# Tracing substitutions in a nanobody against a Granulicella AraC-family regulator

Target, an AraC-family transcriptional regulator from Granulicella (possibly a single domain of it): MRFKDLLGQTPLEYVTEWRMQKAMQLLEQRDKKLADVARSVGYESDAAFSKAFKRVVGASPREYLKRGVGDCDQSL

Starting nanobody (VHH), the binder: QVQLQQSGGGLVQAGGSLRLSCAASGRTFGYNATGWFRQAPGKEREFVGGIALITGKTTYADSVRGRFTISRDDAKATVYLQMNSLKPEDTAVYYCATARFVLGTESPSRYDIWGQGTQVTVSS

In silico complex, binder last:
Amino acid sequence: MRFKDLLGQTPLEYVTEWRMQKAMQLLEQRDKKLADVARSVGYESDAAFSKAFKRVVGASPREYLKRGVGDCDQSL
Amino acid sequence: QVQLQQSGGGLVQAGGSLRLSCAASGRTFGYNATGWFRQAPGKEREFVGGIALITGKTTYADSVRGRFTISRDDAKATVYLQMNSLKPEDTAVYYCATARFVLGTESPSRYDIWGQGTQVTVSS
């Protein structure tokens, strides 16, 4: 039985999503360089990190920093 | 904690239009997709369409493509579902929901936070 059948996704997909959730948290800290975030979540290549992040999160890491952080701090 | 408040909906004749709203309040950081789903009595909740909140990229179920449009107003933290050329088959309770990731968002199980639902009834 494949891991995917139990969780609706492959083990690699699950780990990738966990890494991207962690990456979003680290990017919030604003003092982190993109390369350091990539390494912190297990990517050797900045390009590979950015591609995975965009696929999973829906925007590049730079787009995420530019829009998500600024707009999200506006809570009522 | 993020909350979703829906508005719009109601009764409309076939061929008519409605706009549904999905307003987010509270902390929205980390939520990157909004999806619209609908559920008719006795049926499973089905995907209608979705939007990637940072880029604005939209996707639609085949049954609504060309008739429904998803848009957003970032200043109001609100996502809209514009429904045109409505058919009796579109009658359902419509839900918006938000997820952390855009991947796999045609599945209801990927969504963490759901709006309360609004009834749309399309008469012949």

The site was mostly helical. In the starting model, CDR3 lay against target E17, M20, Q21, M24 and V56 through G58. CDR1 reached target E28, V57, Y64 and G68, while CDR2 covered target A59, E63, Y64 and R67. Numbering runs sequentially along each chain, without an antibody scheme.

All structures and changes in binding here were computed, not measured. Each mutant was built on the current lead, meaning the best design up to that point, and compared with it.

## 1. L103V

The L103V mutant was predicted to be a better binder than the starting design. In CDR3, L103 had packed on target V56, whereas valine only grazed target E17, R55 and V56. A shorter, β-branched side chain may have suited the loop, but the contacts alone did not explain the gain. This became the current lead.

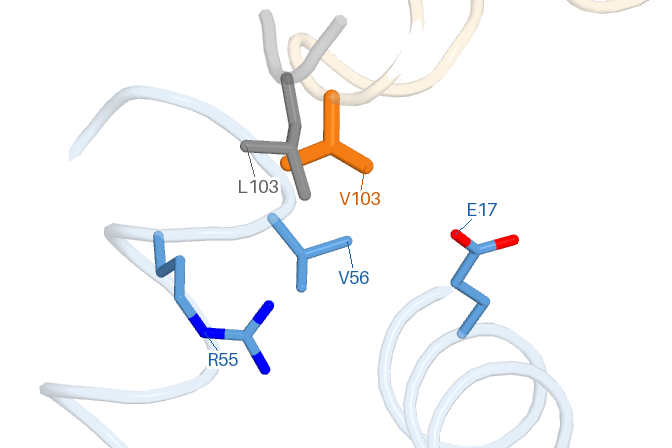
L103V near target E17, R55 and V56, with the old side chain gray, the new one orange and target residues blue. The close-ups each come from a single predicted structure, whose polar contacts are dashed; the text counts only contacts that most of the models share.

## 2. R100Y/F101K

Modeling suggested that R100Y/F101K loosened binding greatly, and it gave no reliable pose. In CDR3, R100 had only brushed target Q21 and M24, but F101 had rested on target E17, M20, Q21, M24, V56 and V57. Putting lysine on that largely nonpolar patch was plausibly costly, although either substitution could have been responsible.

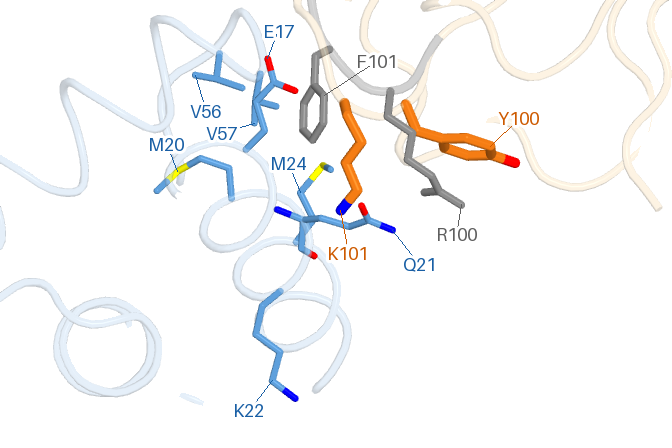
R100Y/F101K laid onto the earlier pose, near target E17, M20, Q21, M24 and V56.

## 3. F29V

For F29V, predicted binding persisted about unchanged. The CDR1 phenylalanine had packed against target E28, Y64 and G68. Valine kept only E28, and binder N32 also lost touch with target Y64. The ring's wider reach apparently added little, and the current lead stayed.

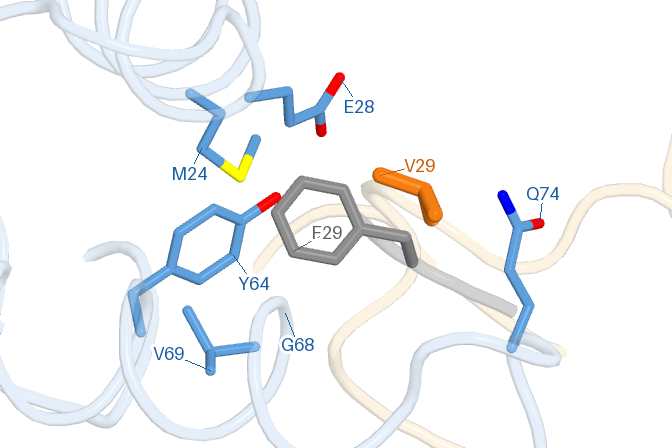
F29V with target E28, Y64 and G68.

## 4. G30I/R100S

G30I/R100S yielded a binder expected to grip the target far less firmly, with no trustworthy pose. The backbone of G30 in CDR1 had hydrogen-bonded to target Y64, and isoleucine may have crowded that spot or restricted the loop. Serine also removed the long R100 side chain near target Q21 and M24, so the cause remained open.

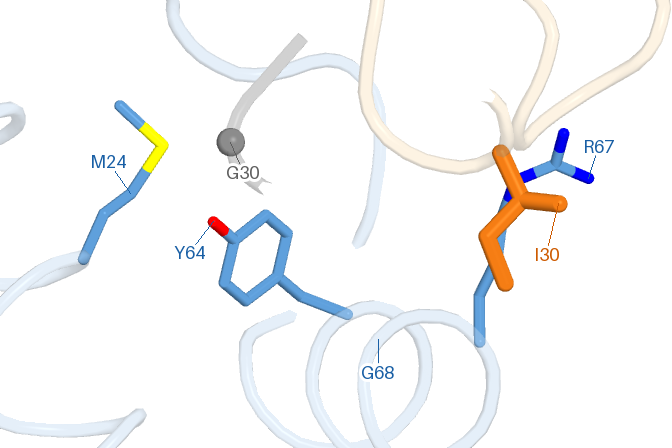
G30I laid onto the earlier pose, near target M24, Y64, R67 and G68.

## 5. V102Y

The computed effect of V102Y on binding was detrimental. V102 in CDR3 had made a backbone-to-backbone hydrogen bond with target V56 while packing on target V57 and G58. The mutant could not be placed with confidence, so it was only a guess that tyrosine fitted less well in such close quarters.

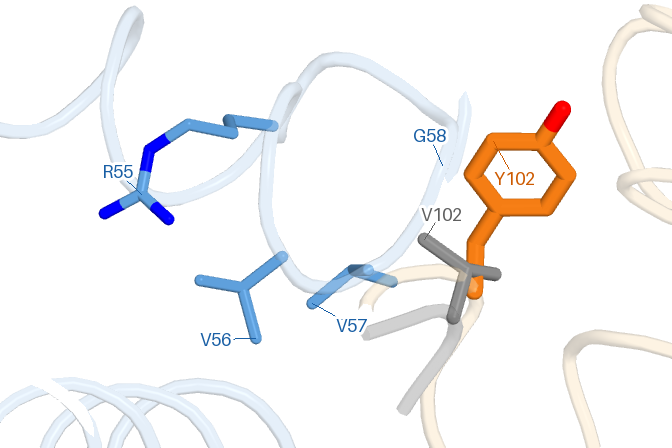
V102Y beside target V56, V57 and G58.

## 6. F101L/T105Q

F101L/T105Q likely favored complex formation, according to the model. Leucine retained target E17, Q21 and V56 but gave up M20, M24 and V57. Position 105, also in CDR3, had no steady contact before or after.

Nearby, binder V103 gained packing on target E17 and V56 and a backbone hydrogen bond with V56. Meanwhile, binder F29 lost target G68, and binder G30 and N32 lost target Y64. A smaller residue at 101 may have let CDR3 settle closer, though neither substitution was tested alone. Both were carried forward.

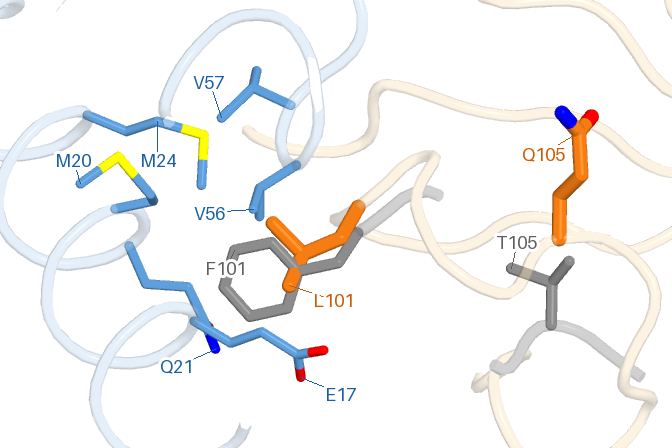
F101L/T105Q with target E17, M20, Q21, M24, V56 and V57.

## 7. F29W/L101H

The F29W/L101H mutant was predicted to be a much worse binder than the current lead and had no dependable pose. F29 had been lying against target E28 and R67, and L101 against target E17, Q21 and V56. Tryptophan's bulk, histidine's polarity or both could have disturbed the fit.

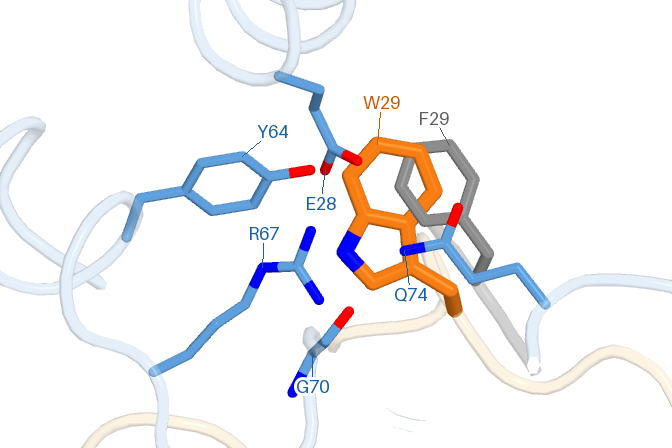
F29W laid onto the earlier pose, near target E28, Y64 and R67.

## 8. F29R

The modeled complex suggested that F29R tightened binding. Arginine still packed on target E28 but no longer on R67, and the pose shifted. A positive charge near a glutamate might have helped, but no salt bridge appeared, and the shift made the cause hard to isolate. F29R joined the current lead.

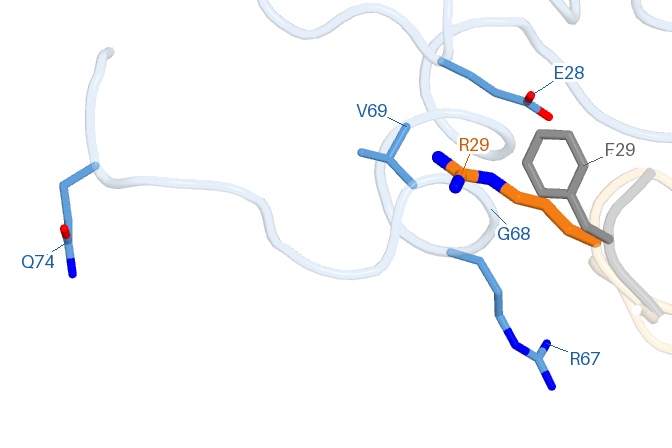
F29R with target E28, R67 and G68.

## 9. R100N

For R100N, binding probably deteriorated, going by the prediction. Both arginine and asparagine made only glancing contact with target Q21 and M24, so the interface offered no explanation. Arginine may have supported the shape of CDR3 or supplied a useful charge.

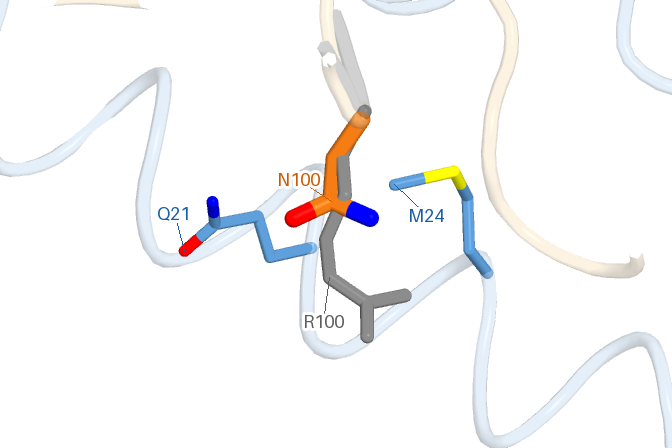
R100N near target Q21 and M24.

## 10. S109D/R110E

S109D/R110E gave a binder predicted to hold the target much more weakly. R110 in CDR3 had formed a salt bridge with target E17. Glutamate instead packed and paired with target K4, while leaving a like charge close to E17. D109 just brushed K4, where serine had made no steady contact. Trading attraction to E17 for repulsion was the likeliest cause, though both substitutions added negative charge.

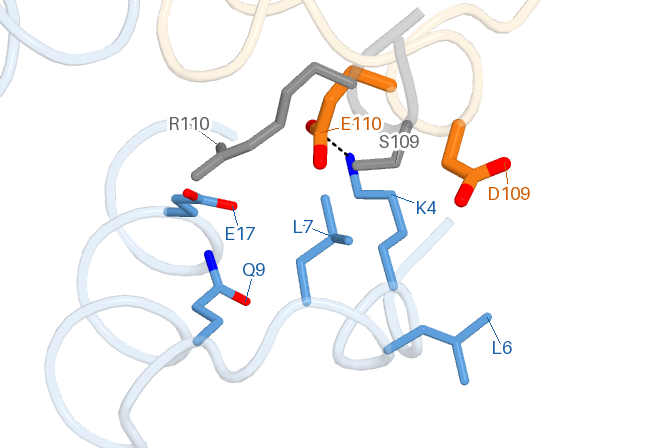
S109D/R110E with target K4 and E17.

## 11. R29V/S109Q

The predicted effect of R29V/S109Q was roughly neutral. Valine packed on target E28 as arginine had, and Q109 gained only a faint contact with target L7. Unless the substitutions offset each other, a positive charge at 29 was not essential. The current lead was kept.

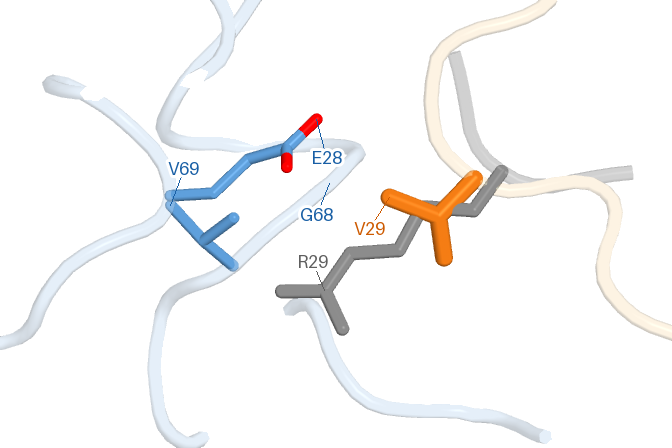
R29V with target E28, G68 and V69.

## 12. V103N

V103N was predicted to disfavor complex formation. Asparagine preserved the packing and backbone hydrogen bond with target V56, and it replaced valine's packing on target E17 with a hydrogen bond. That bond may not have repaid the cost of stripping water from the amide and losing a compact nonpolar group.

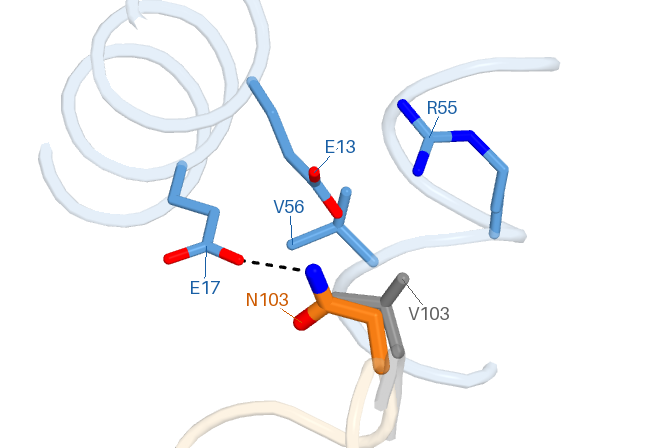
V103N with target E17, R55 and V56.

## 13. A52H

The A52H mutant was computed to be a far worse binder than the current lead. A52 in CDR2 had scarcely reached target G58. Histidine packed on it and hydrogen-bonded to the backbone of target V57, while binder N32 lost its packing on V57. The ring may have been awkward to accommodate beside CDR1 as it then stood.

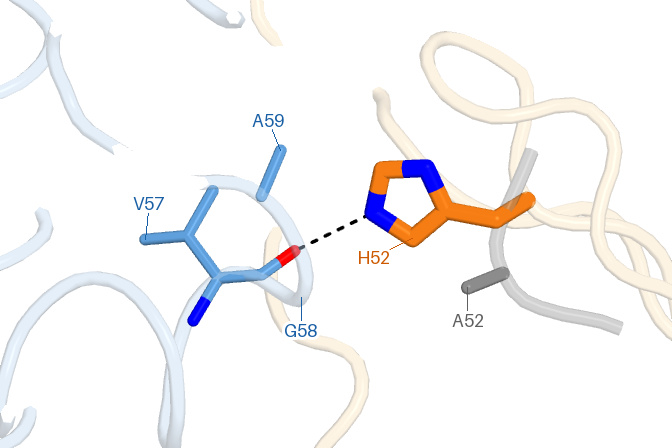
A52H against target V57, G58 and A59.

## 14. A52H/V102Y

The model indicated that A52H/V102Y loosened binding. H52 again engaged target V57 and G58, and binder N32 again lost V57. Y102 kept valine's backbone bond to target V56 and its packing on V57 and G58, so tyrosine could fit here. The setback was smaller than with A52H alone, for reasons the contacts did not reveal.

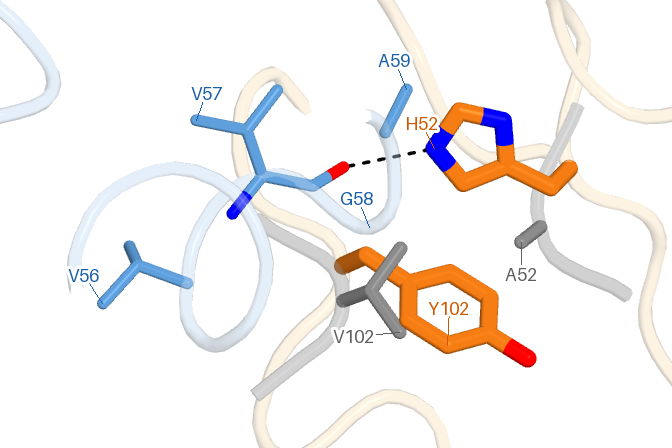
A52H/V102Y with target V56, V57, G58 and A59.

## 15. T55Q

With T55Q, predicted binding stayed about the same. T55 in CDR2 had packed on target A59. In a shifted pose, glutamine added packing on target G58 and E63 and a hydrogen bond to E63. Ordering a flexible polar side chain may have cost as much as it returned, and T55 was retained.

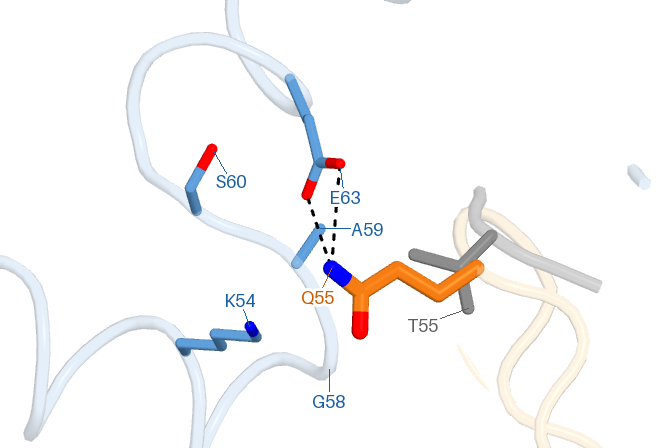
T55Q with target G58, A59 and E63.

## 16. A33V/A52H

A33V/A52H yielded a binder expected to grip the target more firmly. Position 33 in CDR1 made no steady target contact as either alanine or valine. H52 again bonded to the backbone of target V57 and packed on G58, which alanine had only grazed. Binder N32 left target V57, but this time gained packing on target Y64.

Since A52H alone had fared so badly on the same background, V33 made the difference, perhaps by arranging CDR1 to accommodate the histidine. A33V was never tested alone, so the histidine's own contribution was unknown. The pair entered the current lead.

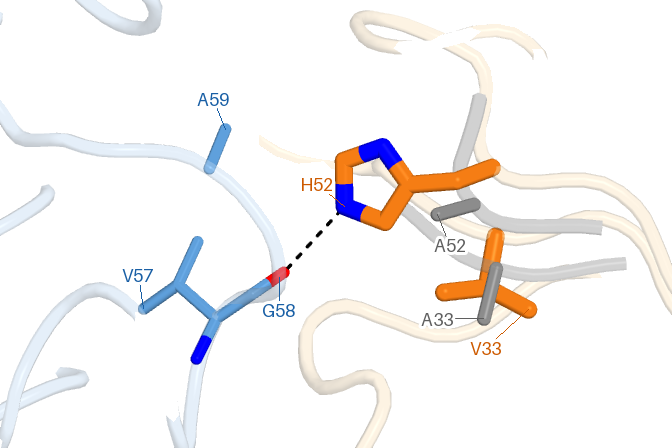
A33V/A52H near target V57, G58 and A59.

## 17. R29S/L101M

The modeled effect of R29S/L101M on binding was unfavorable. R29 had packed on target E28 and hydrogen-bonded to its backbone, whereas serine made a hydrogen bond to E28 without the packing. Methionine added target M24 to leucine's contacts, and binder N32 lost target Y64. Reduced CDR1 packing or methionine's flexibility could each have contributed.

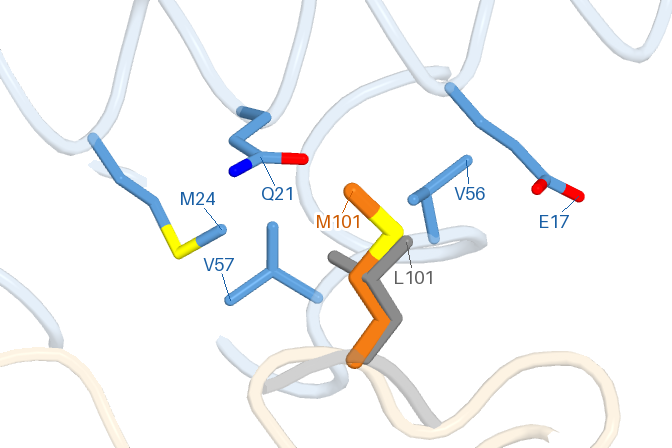
L101M with target E17, Q21, M24 and V56.

## 18. T55L

T55L likely disfavored complex formation in the model. Leucine kept threonine's contact with target A59 and also packed on target E63. Unlike glutamine, it could not hydrogen-bond to that carboxylate, so it may have shielded the charge from water without compensation.

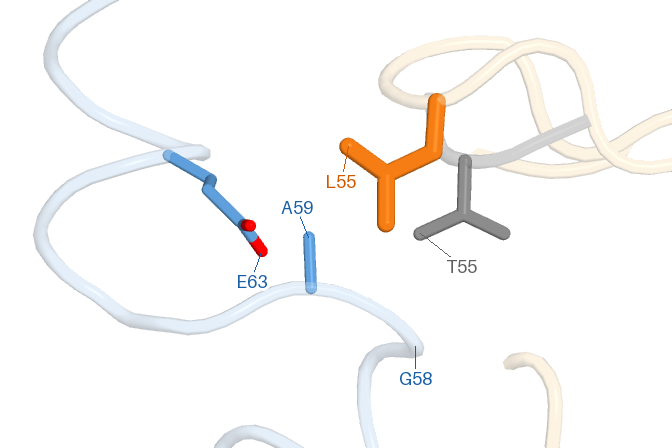
T55L with target G58, A59 and E63.

## 19. N32L/V103I

The N32L/V103I mutant was predicted to bind far worse than the current lead, and its pose shifted. L32 packed on target M24 and V57 in place of Y64. I103 lost valine's packing and backbone bond with target V56, instead lying against target Q9, E13, Y14 and E17, with a backbone hydrogen bond to E17.

Binder I54 and T55 gained target G58, and binder R100 packed on target Q21. However, H52 lost target G58, and I54 lost target A59 and E63. Either substitution could have pushed the loops out of register.

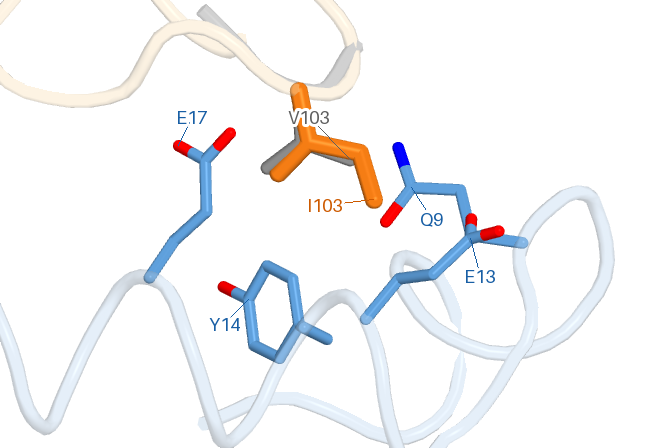
V103I with the old binder laid onto the new pose, near target Q9, E13, Y14 and E17.

## The resulting design

The best design was mutant 16, carrying F29R/A33V/A52H/F101L/L103V/T105Q. It was predicted to bind far better than the start, with a confidently modeled interface.

Final sequence: QVQLQQSGGGLVQAGGSLRLSCAASGRTRGYNVTGWFRQAPGKEREFVGGIHLITGKTTYADSVRGRFTISRDDAKATVYLQMNSLKPEDTAVYYCATARLVVGQESPSRYDIWGQGTQVTVSS

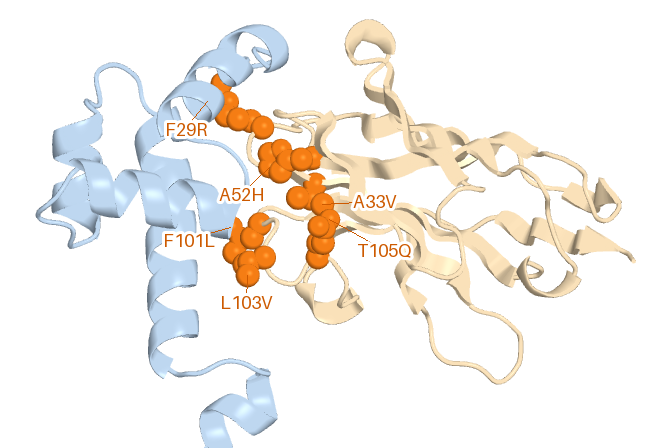
The whole final complex, with the target pale blue, the binder pale orange and side chains that differ from the start as orange spheres.

## What this target wants

The predictions favored a CDR3 held against target V56 through G58, with the backbones of binder 102 and 103 bonded to V56. Valine suited both positions, and the preferred design had leucine at 101, against target E17, Q21 and V56. They also favored keeping R110 paired with target E17, and R100 despite its slight contact.

In CDR2, the preferred model had I54 across target A59, E63, Y64 and R67, and the L53 backbone bonded to R67. Position 55 accepted polar threonine or glutamine. H52 against target V57 and G58 was favored only alongside V33. In CDR1, N32 rested on target Y64, and position 29 packed on target E28, where arginine was favored but valine appeared tolerable.

The predictions argued against tyrosine at 102, asparagine at 100 or 103, and leucine at 55. Acidic residues at 109 and 110, or lysine or histidine at 101, also looked risky, though these were only tested in double mutants. Extra contacts often brought no predicted gain, so the models seemed to reward a well-seated set of loops more than a larger footprint.